# Reading a Nanobody's Interface with a GIY-YIG Nuclease

A methionine, flexible and hydrophobic, sits on a helix at the binding site of our target, a GIY-YIG nuclease family protein from a Candidatus Bathyarchaeota archaeon. All structures and binding effects here are computed, not measured.

Target: MKTMCVGIKSVKSVLSALEMISDIKGYYVLLIYMKANKQISVGKLGVKNFEKGYYVYTGSALGKGALSLGGRIRRHIRKQKTKKWHVDYLLSDENASVKAVVAGTAEQKMECKINKCLKEVFYAKISIMGFGSSDCTENCCSHLLFLGRTYKVVDRIISSLLREVNGDIYVLRFR

Starting nanobody: QVQLVESGGGLVQPGRSLRLSCAASGYDFTYITMAWYRQAPGKQRELVASIRVGRPPKYADSVKGRFTISRDNGKNTVYLQMNSLKPEDTAVYYCNVARSRYWGQGTQVTVSS

Folding the sequences together gives this model.
């Protein structure tokens, strides 16, 4: 996998995490970096402007197989795929890369709760209205949050989740 | 590949103590629940204690006040301190991570006069 071009310990850790969550239900947070300002066509949302900087995308994985936590994460870190979700359009762009994934086990939908929590923790901006939120019942305007240039993002995500949820937390880090 | 190796079991008299260790490898389990289970002959495996960072440890009622679970994340290791041992604590003790399919071979604890 292209995102596995980091150190040997990183690759083994990521593979172990994916194996442990391959058929588990939960939620995930993608840490995405855009290395340049870019216009990207996001399916039916149309052409949208993406600023250079960090984004977090929060999703659910409450199905089995490809729709399980492991299945969803494997799909998101893969560059070549049929574009189905709004986030697929972003992640297929050459300027976008997934820097980390923080995932948690849960039997129920948590993505709206997590998204709201992260928006507060990072004082995040909503960059694209309606992004990844078509199934949201919590009136989230977007499940993609813009953080700009910031640091220790993964650690701050973990700290927030440790306070907010009881399930296990899996961390996949890339350089 | 995830591996779990239990150690520290043995034969002891009632009232004595033992400390079990479980070395985990293949992943950093800092934010993952680690747990001790036990299984007596002819019985089902039962949860003894569990621990996740950021939450109080949990214990089975039969061991509260006598057993203490702890972990050393630097060594990726979970411990079970078993004090005031009773014959009914006799079992094979297993550690487990995240209620996963990964189990070690276990370590035998026998409490007998």

Numbering runs sequentially along each chain, not by an antibody scheme. Each mutant carries swaps in the binder's loops, CDR1 to CDR3, and is compared with the template, the best design so far.

## F29K and Y102E

Problem: The binder's F29 (CDR1) rests on target M20, and its Y102 (CDR3) grazes E19 and M20. What if both become charged?

Solution: The pair is predicted to impair binding severely, and no reliable complex emerges. Charge probably suits M20 poorly, and glutamate may repel E19.

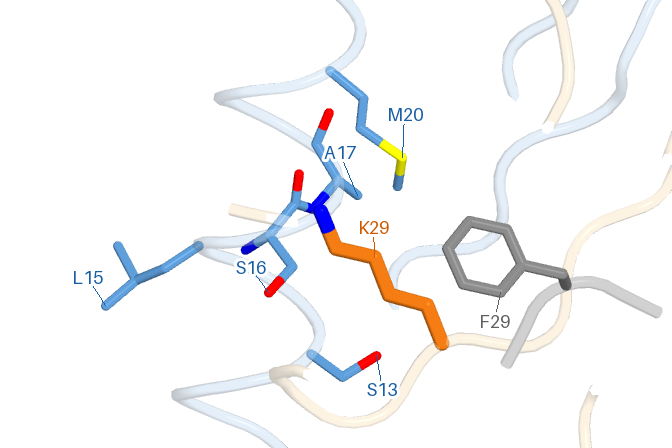
F29K laid onto the earlier pose near target M20, with the old side chain gray, the new orange and target residues blue. Only one of the repeated predictions is pictured each time, with dashes for its possible hydrogen bonds; the text counts only contacts that most of the models share.

## R52F and S100R

Problem: R52 (CDR2) hydrogen-bonds to the target backbone at L162 and V165 through G167; S100 (CDR3) has no lasting partner. How do phenylalanine and arginine fare?

Solution: They are predicted to improve binding, and this becomes the template. F52 lies against target L162 and G167, R100 stays free, and binder R99 gains a salt bridge to D168. Nonpolar contact may outweigh hydrogen bonds that compete with water, though neither swap is isolated.

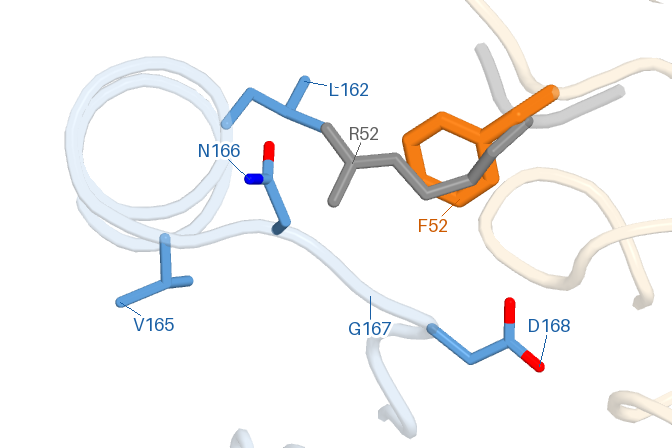
R52F beside target L162 and G167.

## R55K and R99N

Problem: R55 (CDR2) bonds to the backbone of target L162 and V165, and R99 (CDR3) pairs with D168. What do shorter side chains do?

Solution: Binding is predicted to improve, so both swaps join the template. K55 only brushes N166, as N99 does D168, but binder R101 now leans on M20 and Y102 bonds to E19. CDR3 may settle better against the helix.

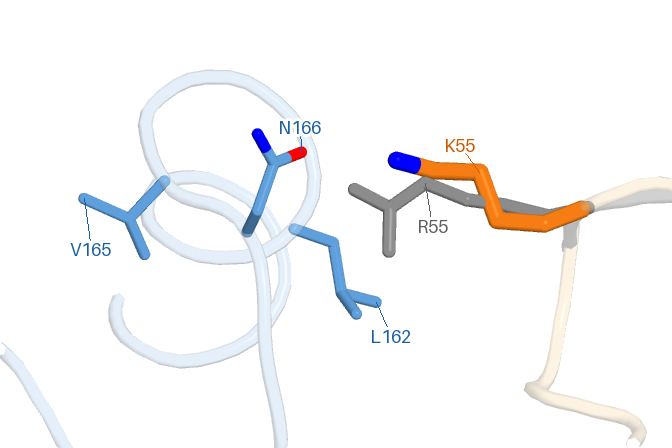
R55K near target L162, V165 and N166.

## F52R and K55R

Problem: F52 covers target L162 and G167, while K55 skims N166. What if both arginines return?

Solution: Their return is predicted to impair binding. Both bond to the target backbone again, but binder A98 loses its contact with M20 and Y102 its bond to E19. Gripping here may draw CDR3 off the helix.

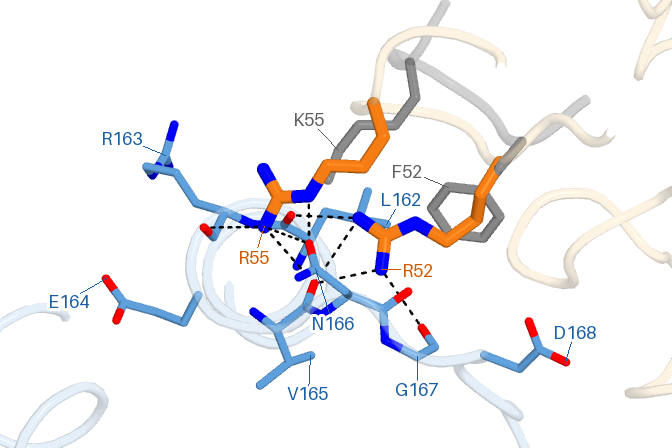
F52R and K55R along target L162 through D168.

## I32F and Y102F

Problem: I32 (CDR1) sits against target D168 and Y170; Y102 bonds to E19 and touches M20. How does phenylalanine serve at both?

Solution: It is predicted to impair binding greatly, leaving no dependable pose. A ring may crowd position 32, and F102 lacks a hydroxyl to offer E19.

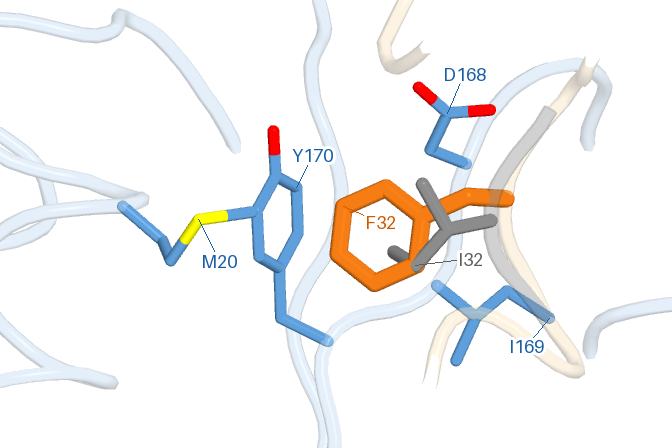
I32F beside target D168 and Y170.

## Y31F and T33S

Problem: In CDR1, Y31 nestles among target I158, L162 and I169, pairing backbones with I169, and T33 hydrogen-bonds to D168. What follows from removing a hydroxyl and a methyl?

Solution: The mutant is predicted to impair binding sharply. Both positions keep their contacts, which leaves the drop unexplained locally, though binder A98 leaves M20 and Y102 loses its E19 bond.

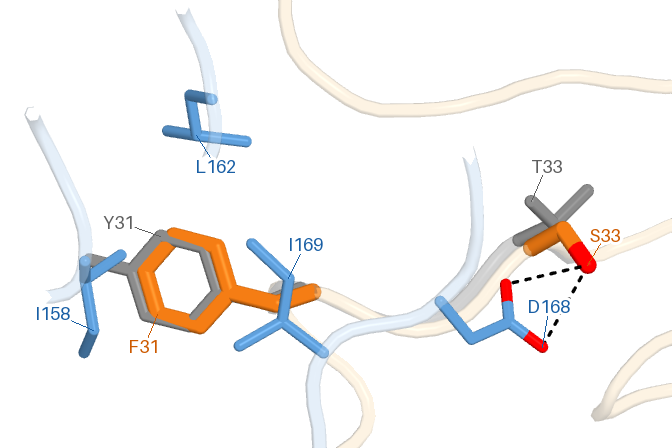
Y31F and T33S with target I158, L162, D168 and I169.

## Y31F and F52R

Problem: Y31 and F52 both touch target L162. What happens with phenylalanine at 31 and arginine at 52?

Solution: Together they are predicted to impair binding strongly. F31 adds target V171 and R52 regains its backbone bonds, yet A98 parts from M20 and the bond from Y102 to E19 breaks. Those helix contacts may matter more.

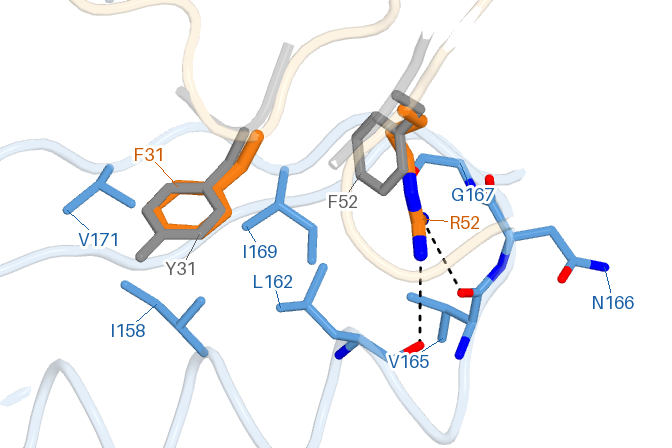
Y31F and F52R near target L162, N166 and I169.

## N99D and Y102W

Problem: N99 lightly meets target D168, and Y102 engages E19 and M20. What do an acid and a larger ring bring?

Solution: They are predicted to impair binding heavily. D99 stays marginal, W102 keeps only M20, and binder G26 loses its backbone bond to S16. Lost hydrogen bonds and repulsion from D168 are plausible causes.

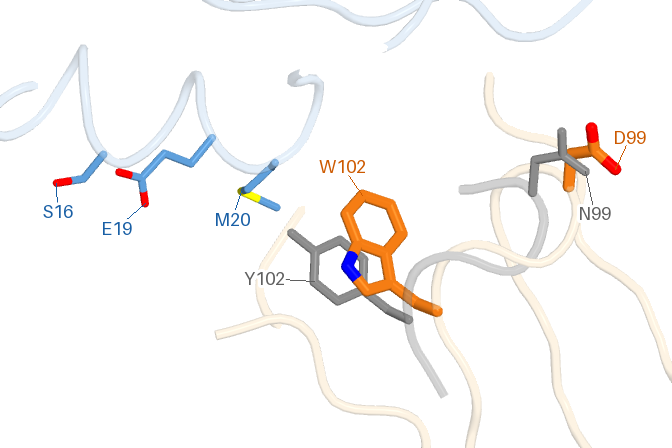
The Y102W and N99D mutant, with target S16, E19 and M20.

## Y31S and I32T

Problem: Y31 covers target I158, L162 and I169, and I32 meets D168 and Y170. How do small polar residues compare?

Solution: These swaps are predicted to impair binding badly. No trustworthy pose results, probably because too much hydrophobic surface is gone.

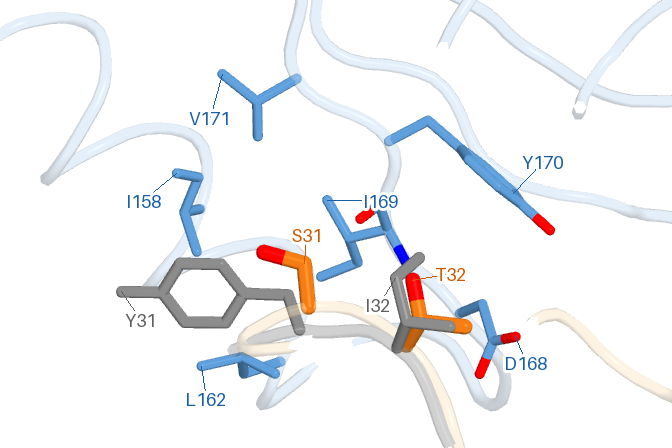
Y31S and I32T laid onto the earlier pose, near target I158, L162 and Y170.

## R101S and Y102P

Problem: R101 (CDR3) lies along target M20 and bonds to its backbone, while Y102 holds E19 and M20. What about serine and proline?

Solution: Predicted binding is greatly impaired. Neither newcomer stays in touch with the target, and binder A98 loses M20. Serine likely lacks reach, and proline may bend the loop.

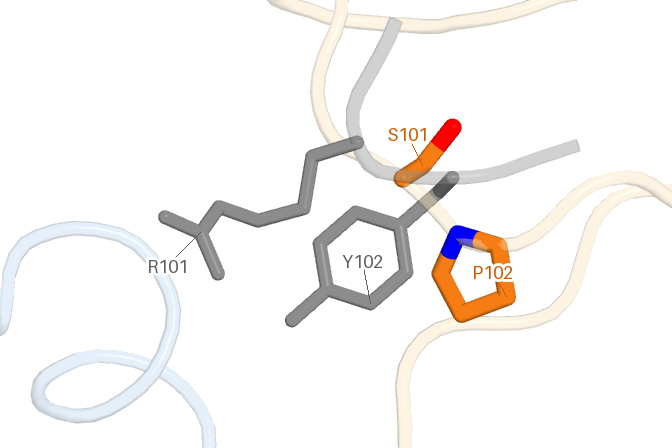
R101S and Y102P, with the old binder laid onto the new pose.

## I32L and A98G

Problem: I32 contacts target D168 and Y170, and A98 (CDR3) contacts M20. What if one methyl moves and another goes?

Solution: This is predicted to impair binding severely. L32 keeps its partners, but G98, F29 and R101 no longer press against M20. The alanine may help organize that cluster, although leucine could share the blame.

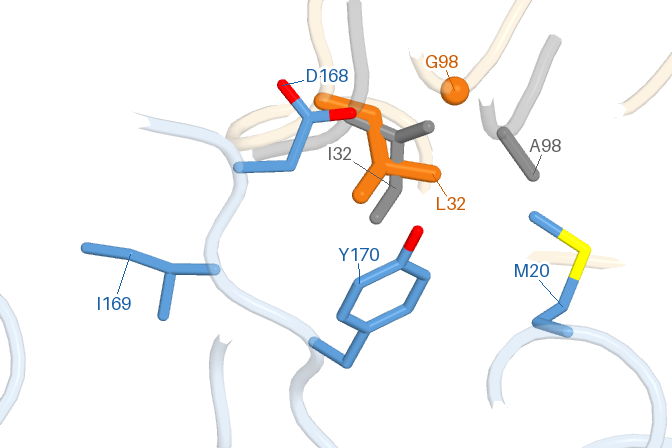
I32L and A98G beside target M20, D168 and Y170.

## Y31H and R101V

Problem: Y31 occupies the hydrophobic patch around target L162, and R101 holds M20. How do histidine and valine behave there?

Solution: They are predicted to impair binding steeply, with no convincing complex. Histidine may be too polar, and valine's side chain cannot hydrogen-bond.

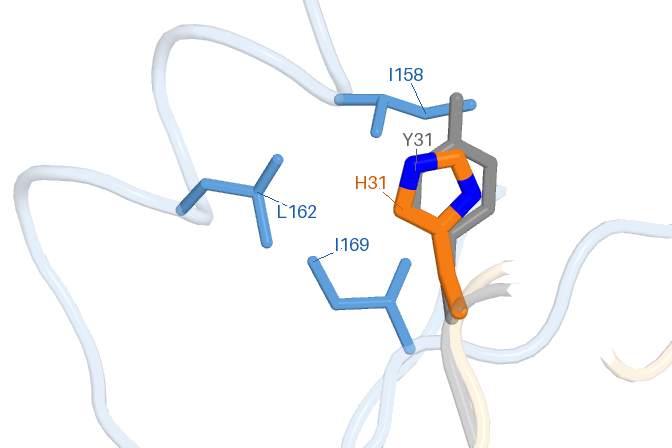
Y31H laid onto the earlier pose, by target I158, L162 and I169.

## G26E and I32A

Problem: The backbone of G26 (CDR1) bonds to target S16, and I32 rests on D168 and Y170. What if the first grows and the second shrinks?

Solution: The combination is predicted to impair binding greatly, and placement becomes uncertain. Glutamate may not fit where glycine does, while alanine probably leaves a gap.

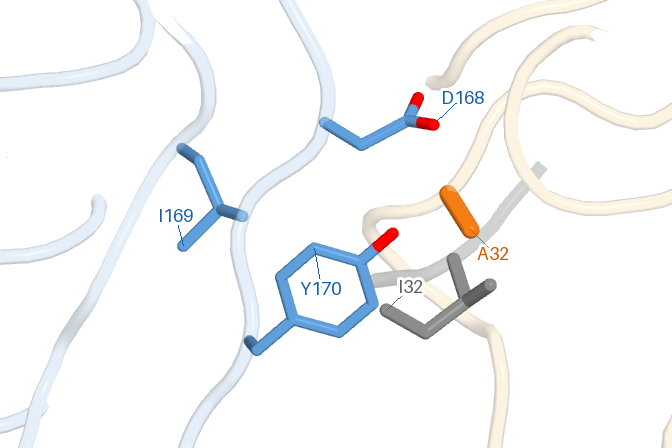
I32A next to target D168, I169 and Y170.

## Y31L and Y102I

Problem: Y31 meets target I158, L162 and I169; Y102 meets E19 and M20. What if both turn aliphatic?

Solution: That is predicted to impair binding. L31 keeps the patch and adds target M4, while I102 retains only M20. Losing E19 may account for the cost.

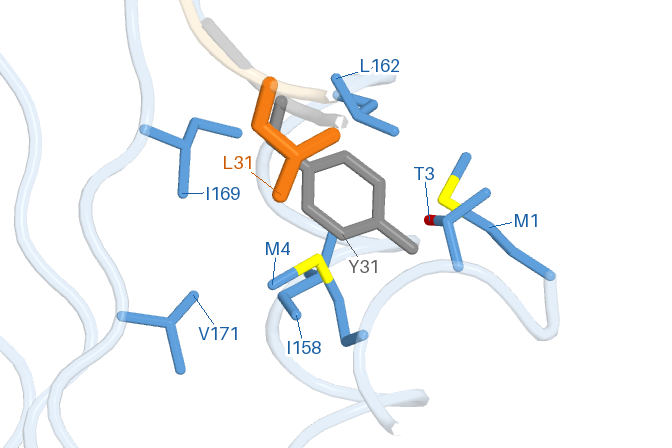
Y31L among target M4, I158, L162 and I169.

## T33R and R101T

Problem: T33 bonds to target D168 through backbone and side chain, and R101 holds M20. What if they trade identities?

Solution: The trade is predicted to impair binding strongly. R33 keeps only the backbone bond, forming no salt bridge, and T101 disengages. Side-chain length seems mismatched at both sites.

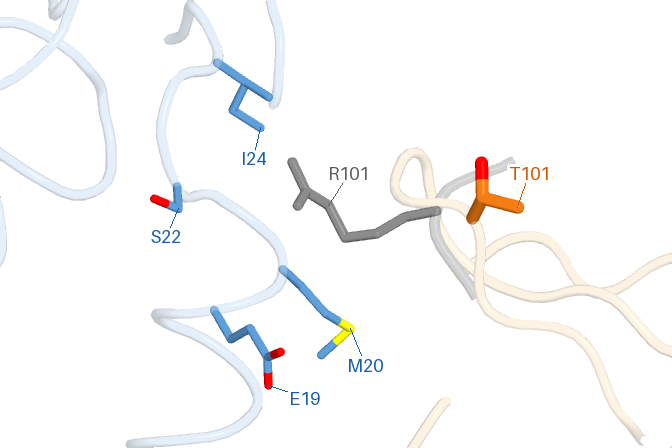
R101T near target E19 and M20.

## G26E and F29L

Problem: G26 bonds to target S16, and F29 rests on M20. How do glutamate and leucine do?

Solution: Binding is predicted to be severely impaired. The binder moves: E26 grazes target G7, L29 finds no stable partner, and Y27 loses its bond to the V171 backbone. CDR1 apparently no longer matches the helix.

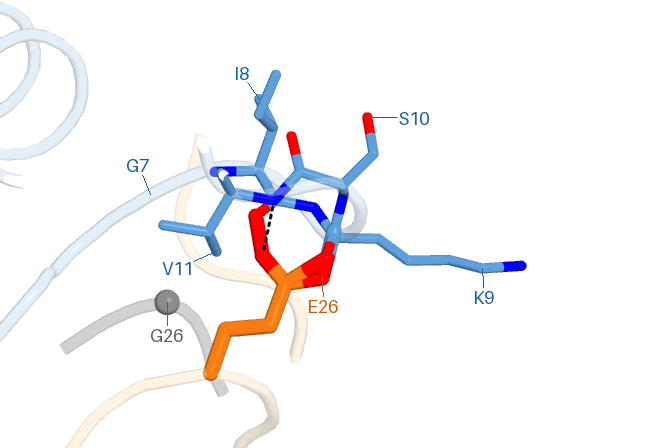
G26E near target G7, with the old binder laid onto the new pose.

## F29H and A98K

Problem: F29 and A98 both touch target M20. What do histidine and lysine make of it?

Solution: They are predicted to impair binding heavily. K98 reaches target M20 and I24 and forms a salt bridge with D23, but H29 and R101 ease off M20, and Y102 loses its E19 bond. Lysine may gain contacts by displacing its neighbours.

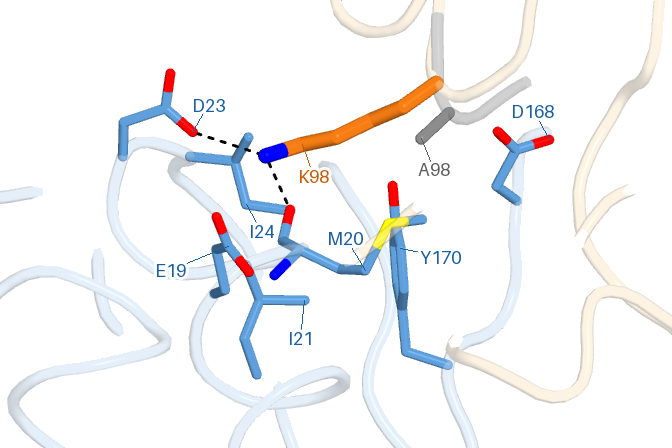
A98K beside target M20, D23 and I24.

## T33S and R101T

Problem: T33 bonds to target D168, and R101 to the M20 backbone. What comes of serine and threonine here?

Solution: The pair is predicted to impair binding sharply. S33 preserves the D168 bonds, but T101 loses the target, A98 leaves M20 and Y102 drops its E19 bond. A loosened CDR3 is the likely cause, and either swap may contribute.

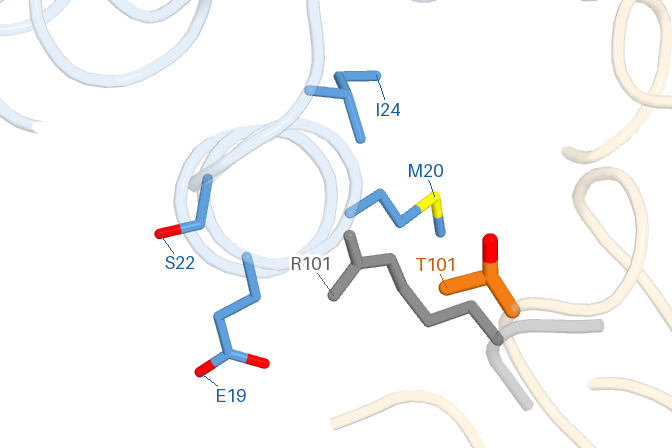
R101T with target E19, M20, S22 and I24.

## What this target wants

The best design carries R52F, R55K, R99N and S100R. Together they are predicted to improve binding greatly over the start, with a confidently modelled interface.

Final nanobody: QVQLVESGGGLVQPGRSLRLSCAASGYDFTYITMAWYRQAPGKQRELVASIFVGKPPKYADSVKGRFTISRDNGKNTVYLQMNSLKPEDTAVYYCNVANRRYWGQGTQVTVSS

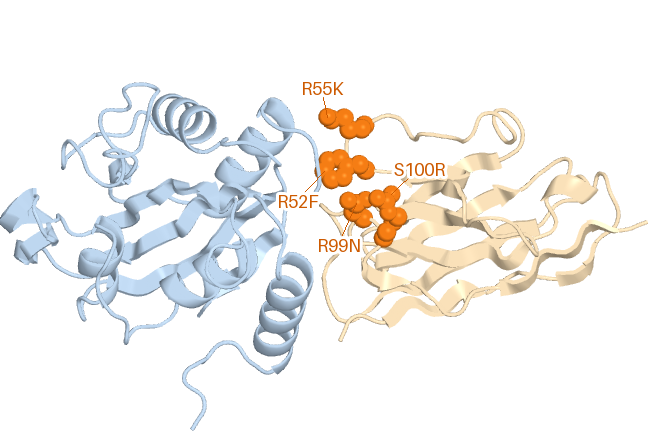
The final complex, with the target pale blue, the binder pale orange and side chains that differ from the start as orange spheres.

The predictions favor surrounding target M20 with the binder's aromatic Y27, F29 and Y102, small A98 and long R101. Along that helix, they favor glycine at 26 bonding to target S16 and tyrosine at 102 bonding to E19.

Across the site, they favor tyrosine at 31 against target I158, L162 and I169, isoleucine at 32 against Y170, and threonine at 33 bonding to D168. In CDR2, phenylalanine at 52 with lysine at 55 is preferred over two arginines.

Because swaps come in pairs, individual effects remain uncertain. Still, the predictions argue against shortening R101, putting polar residues on the hydrophobic contacts, or buying new bonds at the expense of the cluster around target E19 and M20.